A leucine on a threonine-rich strand is the landmark of this site on the target, a DUF4625 domain-containing protein from Bacteroidota.

Target sequence: MKKLTTFVAIVMSVLLFASCDKDEGKLPNIAFKTGATYISSDVTLSKDTTVLIGINASKSEDKDVLKTFDGSRSYDGAAAASFTSETLSGSNGDSYSKDVSITTRSQAGTENYTFTVVNKDGLKNTVSLTVTVN

Starting minibinder, 71 residues: QDPNYDLPPENQEEFAQRMRELVEELEAQYGAPPSDEDDSAEAAARRQEFRQRLQEAFPELRREVVAELQQ

The two are predicted to dock like this:
Amino acid sequence: MKKLTTFVAIVMSVLLFASCDKDEGKLPNIAFKTGATYISSDVTLSKDTTVLIGINASKSEDKDVLKTFDGSRSYDGAAAASFTSETLSGSNGDSYSKDVSITTRSQAGTENYTFTVVNKDGLKNTVSLTVTVN
Amino acid sequence: QDPNYDLPPENQEEFAQRMRELVEELEAQYGAPPSDEDDSAEAAARRQEFRQRLQEAFPELRREVVAELQQ
């Protein structure tokens, strides 16, 4: 079959854009805060429960300051929708600390939370966790 | 999908402060939960127990924060 040959052709297609591949800027940093105050990984919670998710983010290069922060969630695998966002400026473009409260629905299922930062060059990075509601 | 499930932004900051105070209170009463770096099953069980105590307090805490802003 053509799997190895197809892989080479795909790699050659990427090489048509090779200058972008070799000189890509570093992605901004983002991570969940840890400790008893926050949820920071997949968790099971009761219905109607309010908890904190903490976010730390930072630029990865001096000139590539953070520009936006977004929190989005998806219920039961449906399309994600933004529920919090912020335009970052000043010192928040260098280093950003945010505590976000979320409340689980009165409905069993899953809630997938994704947080994204984007820098001024348009590079982004994400962290996510899934809440199982019973 | 109801976007009103989350607290408004002004409630969120007050809730975060009250949550940190509650965590300190529970740590004083029951001891701090083990660090997340401790992978043992015993540590995981103690962290889960602490979270259950937090979850039992959450409905009242949320209600207090909401009532405070309606005054």
């Amino acid at each position: 079959m053509k799997k190895l040959t197809t892989f080479v052709a795909i790699v050659m297609s990427v090489l048509l854009f090779a200058s972008c591949d070799k000189d890509e800027g570093k992605l901004p940093n983002i991570a969940f805060k840890t400790g008893a105050t926050y949820i920071s990984s997949d968790v099971t919670l009761s219905k109607d429960t309010t908890v904190l998710i903490g976010i730390n983010a930072s630029k990865s290069e001096d000139k590539d300051v953070l520009k936006t922060f977004d929190g989005s969630r998806s219920y039961d695998g449906a399309a994600a929708a933004s529920f919090t966002s912020e335009t970052l400026s000043g010192s928040n473009g260098d280093s950003y600390s945010k505590d976000v409260s979320i409340t689980t629905r009165s409905q069993a299922g899953t809630e997938n939370y994704t947080f994204t930062v984007v820098n001024k060059d348009g590079l982004k990075n994400t962290v996510s966790l899934t809440v199982t509601v019973n | 999908q109801d976007p009103n499930y989350d607290l408004p932004p002004e409630n969120q900051e007050e809730f975060a402060q009250r949550m940190r105070e509650l965590v300190e209170e529970l740590e004083a009463q029951y001891g701090a939960p083990p660090s997340d770096e401790d992978d043992s099953a015993e540590a995981a069980a103690r962290r889960q127990e602490f979270r259950q105590r937090l979850q039992e307090a959450f409905p009242e805490l949320r209600r207090e924060v909401v009532a405070e802003l309606q005054q």

That leucine, target Leu52, initially meets Phe15, Ala16 and Met19 of the binder's first helix. The second helix lays Phe58 across target Thr49, Thr50 and Val51, while Asp6 in the binder's N-terminal loop pairs with target Arg73. All structures and outcomes here are computed predictions, with no assay behind them.

Following F15M+F50L, the complex shows impaired predicted binding. In the starting design, binder Phe15 rests on target Thr50 and Leu52, and Phe50, in helix 2, on target Ala36. The variant cannot be placed reliably, so lost aromatic packing is only a plausible explanation.

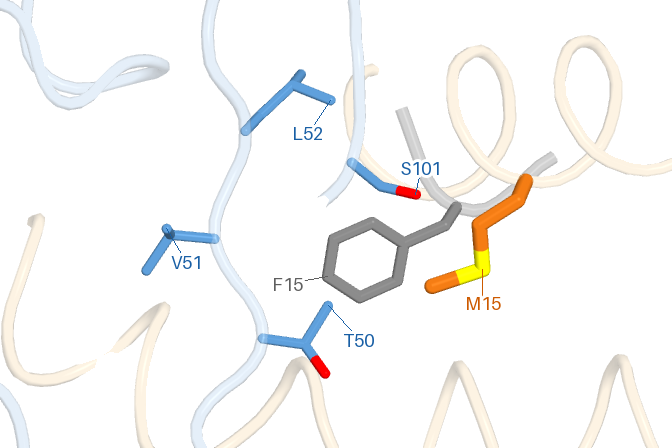
F15M beside target Thr50, Val51, Leu52 and Ser101, with the old side chain gray, the new one orange and target residues blue. In every panel, a dashed line is a polar contact in that particular model; the text counts only contacts that most of the models share.

I'd call L7F+R51Y a predicted loser for binding. The binder's loop residue Leu7 only grazes target Thr50 and Ser101, while Arg51 in helix 2 leans on target Val43. The new rings may be hard to accommodate, but there is no dependable pose to check.

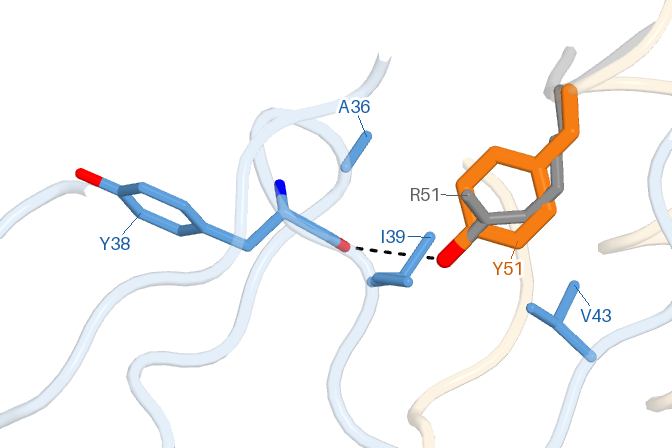
R51Y with target Ala36, Tyr38, Ile39 and Val43.

If the binder takes on P59T+V65M, its predicted engagement is greatly enhanced. Both sit in helix 2. Pro59 has no steady contact, whereas Thr59 hydrogen-bonds to the backbone of target Thr50, and removing proline may also regularize the helix. Position 65 makes no lasting contact either way.

The pose shifts too. Binder Glu13 pairs with target Lys98, and binder Met19 and Arg51 reach target Ser101 and Ala36, respectively. Binder Phe15 leaves target Leu52, and the N-terminal loop gives up contacts with target Thr103 and Arg105. This becomes the current lead.

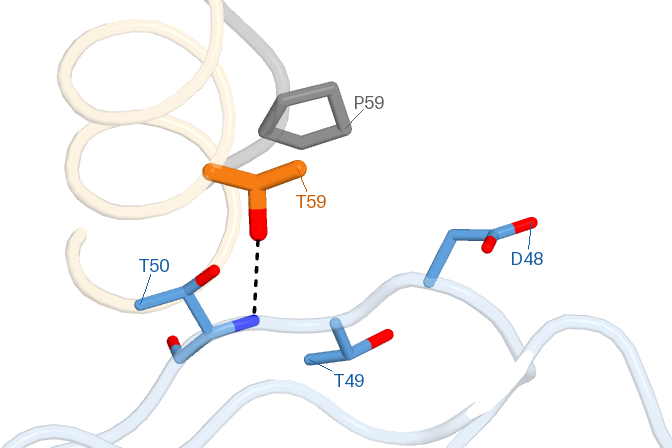
P59T with target Asp48, Thr49 and Thr50.

Following M19F+D36R, modelled binding is severely impaired. Binder Met19 fits against target Leu52 and Ser101, and Asp36, in the loop between the helices, brushes target Gly35. A rigid ring may not fit where methionine can bend, though no trustworthy pose emerges and either mutation could be responsible.

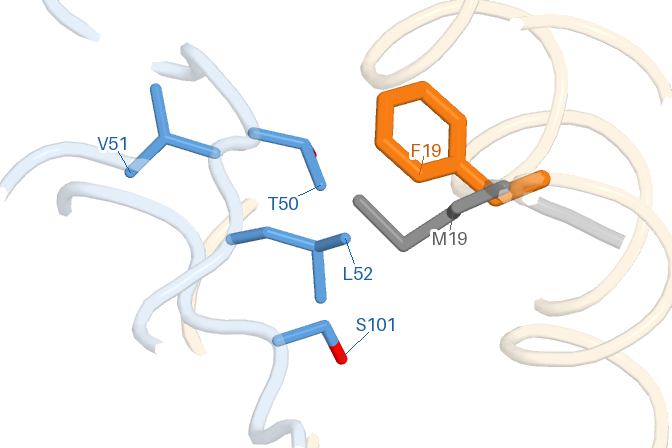
M19F laid onto the earlier pose, near target Thr50, Val51, Leu52 and Ser101.

I'd call A16L+R51Q a winner for predicted binding. Binder Ala16 now scarcely reaches target Asp99, whereas leucine covers both Asp99 and Val100, probably filling spare room. Gln51 trades arginine's hydrogen bonds to the backbone of target Gly35 and Tyr38 for a backbone bond to target Ala36. Binder Pro3 also finds target Asp48, while binder Phe50 loosens from target Ala36. Both mutations carry forward.

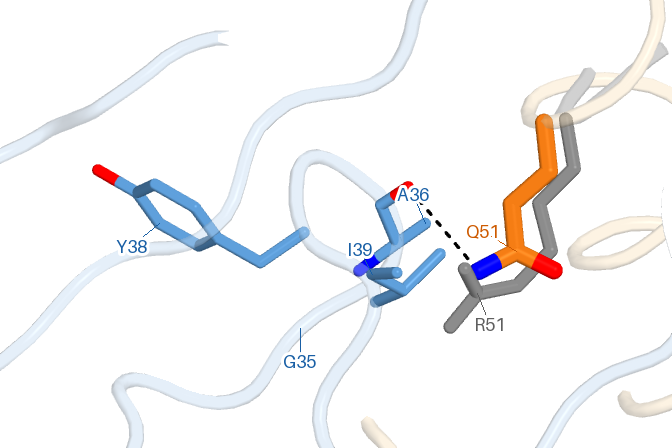
R51Q with target Gly35, Ala36, Tyr38 and Ile39.

If the binder takes on P3L+F15S, its engagement will likely be preserved. Pro3 rests on target Asp48 and Phe15 on target Thr50 and Ser101, and neither replacement holds a steady contact. Those interactions seem dispensable in this pose, but the current lead stays.

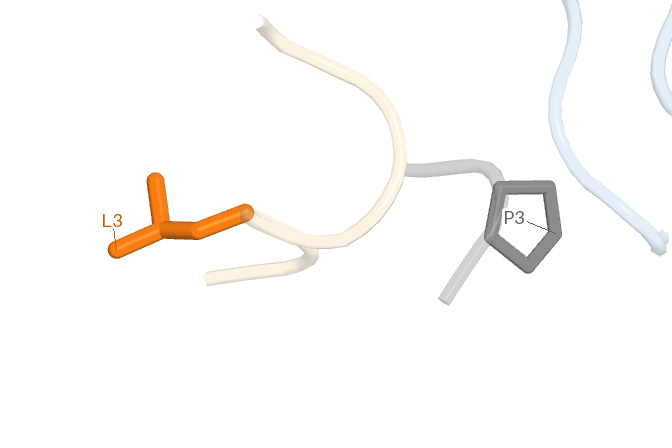
P3L, with the old binder laid onto the new pose.

Following P3S+L54I, predicted binding is essentially unchanged. Ser3 lets go of target Asp48, and binder Gln51 loses its bond to target Ala36. In helix 2, Ile54 sits against target Thr37 as leucine does, consistent with a conservative hydrophobic exchange. Neither mutation is kept.

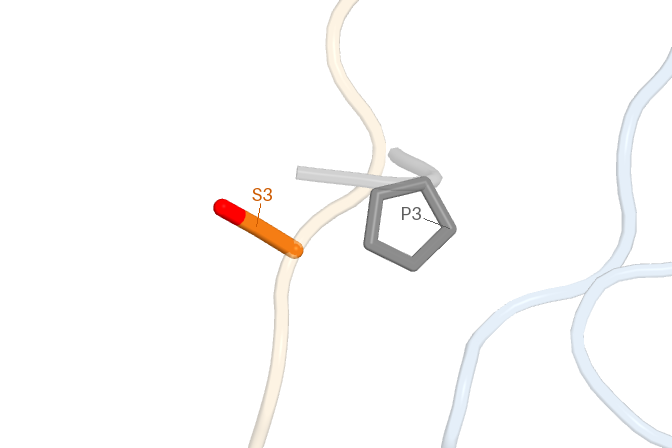
P3S, with the old binder superimposed on the new pose.

I'd call D2P+Y5K a computed winner. In the current lead, neither Asp2 nor Tyr5 holds the target steadily. Lys5 forms a salt bridge with target Asp48, lies along Thr103 and Arg105, and hydrogen-bonds to Ser106, a natural fit for a long aliphatic stem with a charged tip. Binder Pro2 settles on target Gln107, and binder Asn4 on target Tyr75. Together the mutations appear to anchor the loop, and this becomes the current lead.

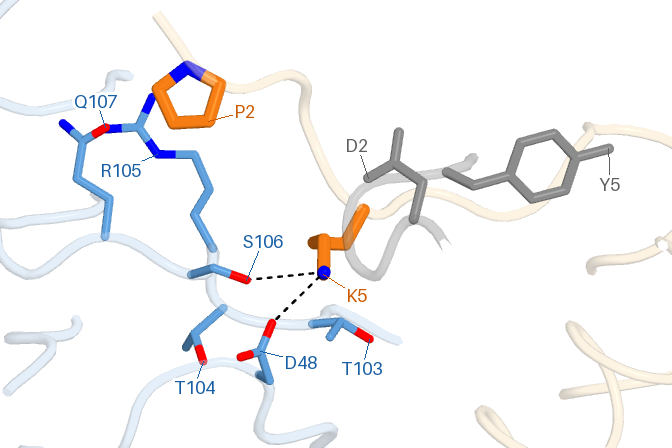
Y5K and D2P with target Asp48 and Thr103 through Gln107.

If the binder takes on L16A+F58Y, its engagement will likely be badly impaired. Alanine gives up leucine's contact with target Val100 and only skims Asp99. Tyr58 keeps phenylalanine's footing on target Thr50, Val51 and Leu52, even adding a hydrogen bond to the Thr37 backbone. Lost packing, the cost of burying a hydroxyl, or both may outweigh that bond.

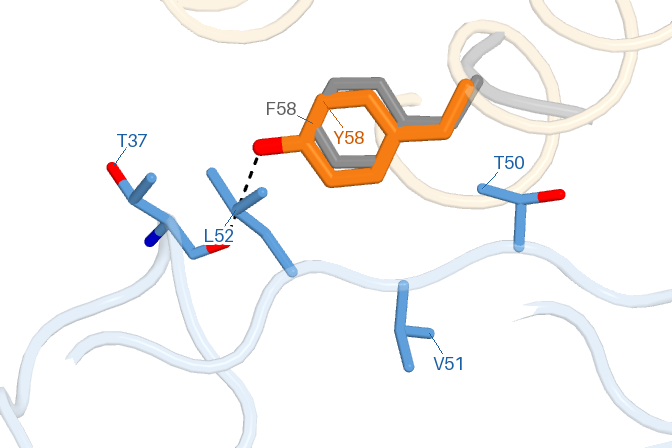
F58Y with target Thr37, Thr50, Val51 and Leu52.

Following D36E+F58M, predicted binding drops sharply. Binder Asp36 now hydrogen-bonds to target Thr34 and the Gly35 backbone, whereas the longer glutamate merely grazes Gly35. Met58 touches the same strand residues as phenylalanine, perhaps less snugly than a flat ring. Binder Pro2 and Asn4 lose their contacts, and binder Met19 slips off target Ser101.

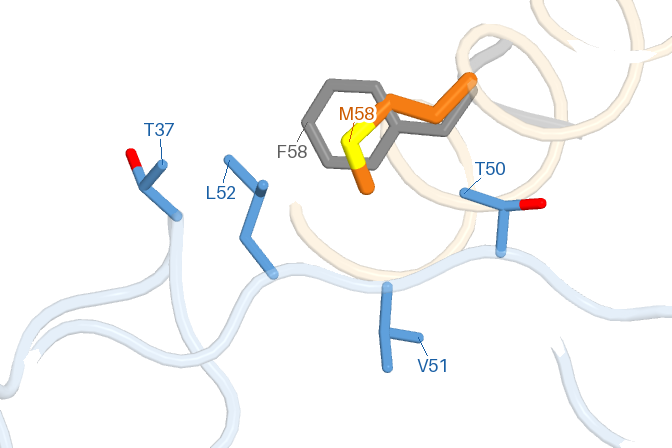
F58M with target Thr37, Thr50, Val51 and Leu52.

I'd call Q55I+F58Y a loser for modelled binding. In helix 2, Gln55 spans target Thr49 and Val51, but the shorter, branched isoleucine keeps only Val51. Tyr58 again bonds to the backbone of target Thr37. The binder's N-terminal loop loses packing on target Tyr75, Thr103 and Gln107, suggesting that changes here affect how it seats.

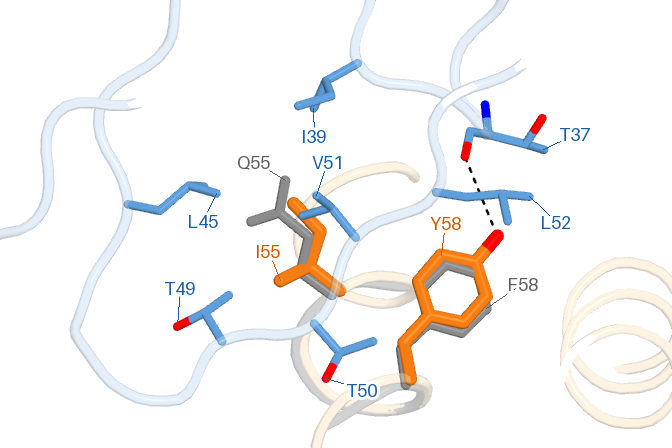
F58Y and Q55I with target Thr37, Ile39, Leu45 and Thr49 through Leu52.

If the binder takes on F15L+Q51S, its engagement is expected to hold steady. Leu15 gives up the ring's packing on target Thr50 and just brushes Ser101, which binder Leu16 now reaches, possibly compensating. Gln51, bonded in the current lead to the backbone of target Tyr38, gives way to a serine bonded to that of target Ala36. The pair is not adopted.

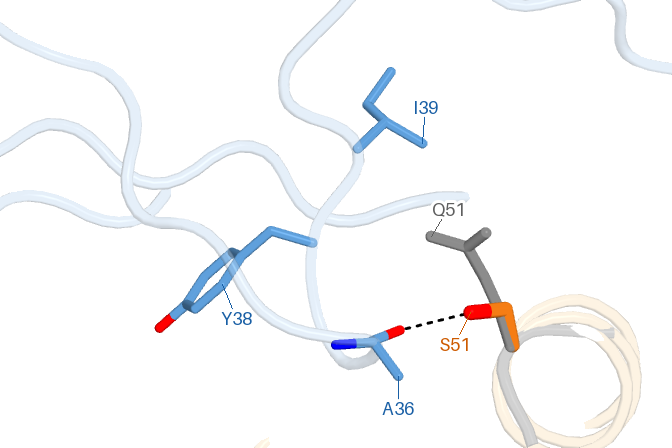
Q51S with target Ala36, Tyr38 and Ile39.

Following D6E+Q51H, the complex shows weaker predicted binding. Glu6 retains the salt bridge to target Arg73, and His51 moves the backbone hydrogen bond from target Tyr38 to Ala36. However, binder Asn4 leaves target Tyr75 and binder Lys5 leaves target Thr103. Since serine tolerates the same change of partner, I suspect glutamate's extra length or histidine's bulk.

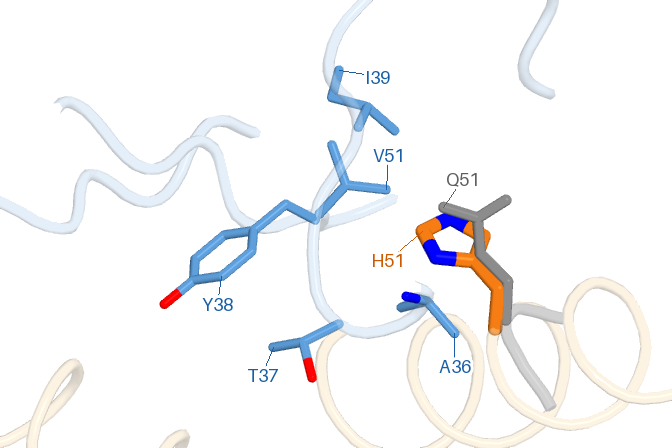
Q51H with target Ala36 through Ile39 and Val51.

I'd call M19K+T59S a heavy predicted loser. Lysine brings a charge to where Met19 lies against target Leu52 and Ser101, which is probably costly. Serine keeps a hydroxyl and could in principle preserve Thr59's bond to target Thr50. With the complex too uncertain to interpret, neither idea can be confirmed.

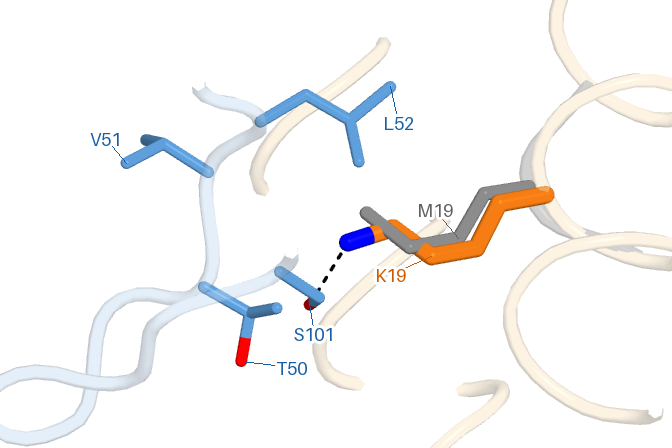
M19K with target Thr50, Val51, Leu52 and Ser101.

If the binder takes on F50V+T59A, its engagement will likely be impaired. Val50 meets target Ala36, which Phe50 hardly reaches, but Ala59 has no hydroxyl and loses the bond to the backbone of target Thr50. Binder Gln51 also releases target Tyr38. The added packing apparently cannot repay these polar losses.

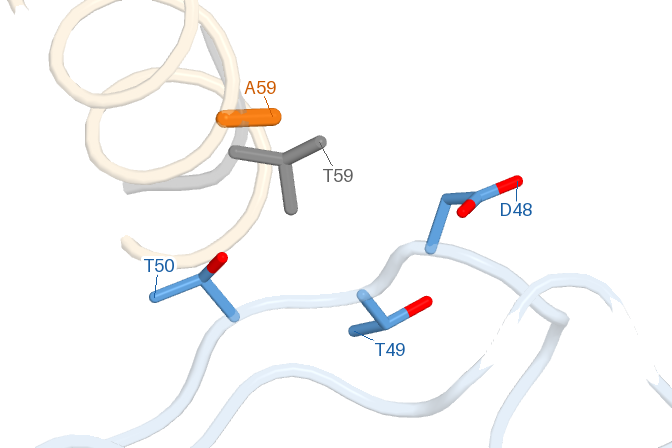
T59A with target Asp48, Thr49 and Thr50.

Following K5Y+L16E, computed binding is much weaker. Tyr5 abandons the whole lysine network, including the salt bridge to target Asp48, and binder Pro2 and Asn4 come loose. Glu16 replaces leucine's packing with glancing contacts and brings a negative charge near target Asp99, which may repel it. A new hydrogen bond from binder Gln12 to target Ser101 does not rescue the variant.

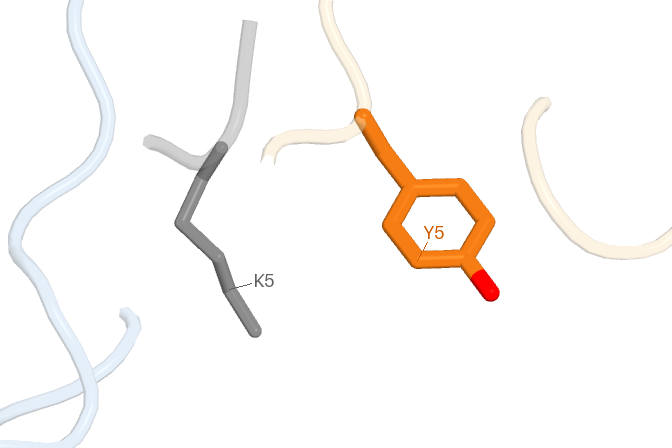
K5Y, with the old binder laid onto the new pose.

I'd call L16M+F58Y a loser by a wide predicted margin. It alters both Leu16, on target Asp99 and Val100, and Phe58, on target Thr50 through Leu52. No credible pose results, so contacts cannot explain this step. Every Tyr58 variant has fared poorly, though always alongside another mutation.

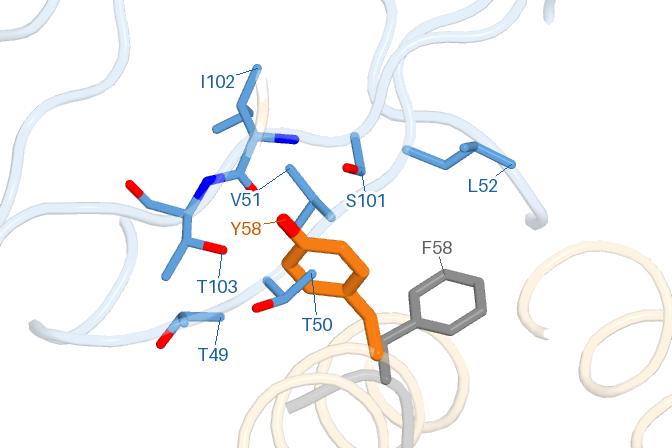
F58Y laid onto the earlier pose, near target Thr49 through Leu52 and Ser101 through Thr103.

If the binder takes on D6H+D36Y, its engagement will likely be greatly impaired. His6 loses the salt bridge to target Arg73, and the surrounding loop sheds packing on target Tyr75, Thr103 and Gln107. Tyr36 rests on target Gly35 without aspartate's hydrogen bonds. Both binder loops seem to lose a polar anchor.

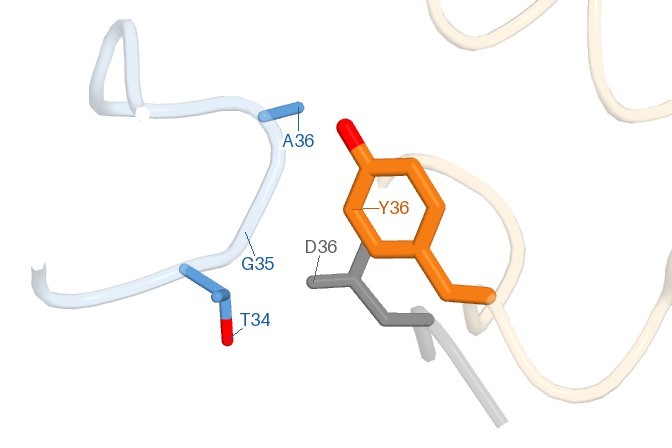
D36Y with target Thr34, Gly35 and Ala36.

Following D6I+L16H, predicted binding falls steeply. Isoleucine cannot pair with target Arg73, and binder Pro2 and Asn4 detach. His16 exchanges leucine's packing for hydrogen bonds to the side chain and backbone of target Ser101, while binder Gln51 loses target Tyr38. The new bonds appear to be poor compensation.

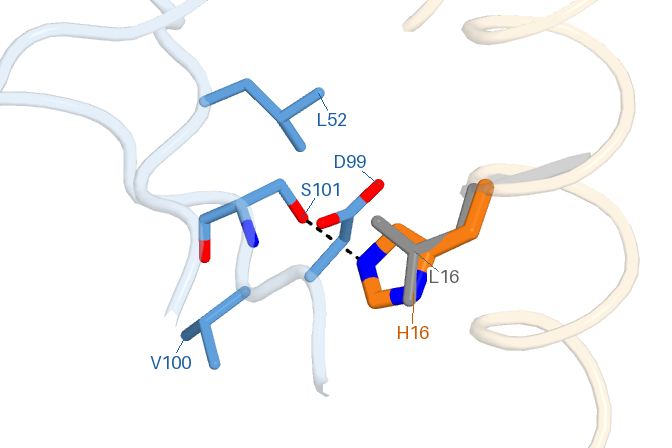
L16H with target Leu52, Asp99, Val100 and Ser101.

The best design overall is therefore D2P+Y5K+A16L+R51Q+P59T+V65M. It is predicted to bind far better than the start, and its interface is modelled with confidence.

Final sequence: QPPNKDLPPENQEEFLQRMRELVEELEAQYGAPPSDEDDSAEAAARRQEFQQRLQEAFTELRREMVAELQQ

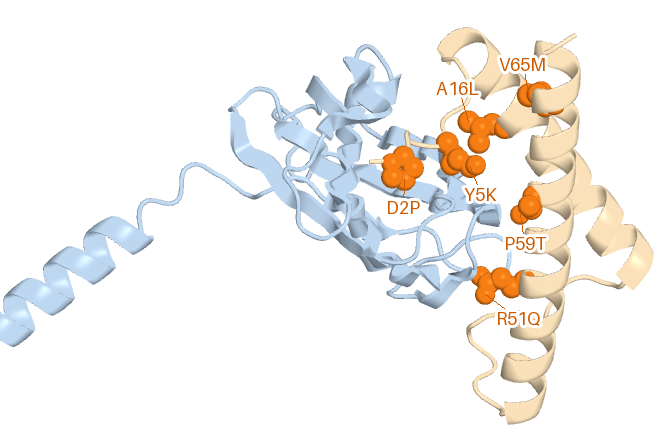
The final complex, with the target pale blue, the binder pale orange and side chains that differ from the start as orange spheres.

For this target, the predictions favor a hydrophobic center with polar anchors around it. The center is binder Phe58 over target Thr50 through Leu52, flexible Met19 against target Leu52 and Ser101, and aliphatic Leu16 along target Asp99 and Val100. Beside it, binder Thr59 supplies a hydrogen bond to the backbone of target Thr50.

In the binder's loops, they favor positive Lys5 facing target Asp48, accompanied by Pro2, and short acidic side chains: Asp6 for target Arg73, and Asp36 for target Thr34 and Gly35. Binder positions 3, 15 and 54 look more forgiving in the improved pose, and position 51 accepts glutamine or serine.

They disfavor shrinking binder Leu16 or making it polar, putting a charge or ring at 19, replacing Phe58 with tyrosine or methionine, removing the hydroxyl at 59, and lengthening or replacing either aspartate. Because the mutations come in pairs, each of these preferences is an inference. Across the steps, a new hydrogen bond does not by itself improve predicted binding when existing packing or loop contacts are lost.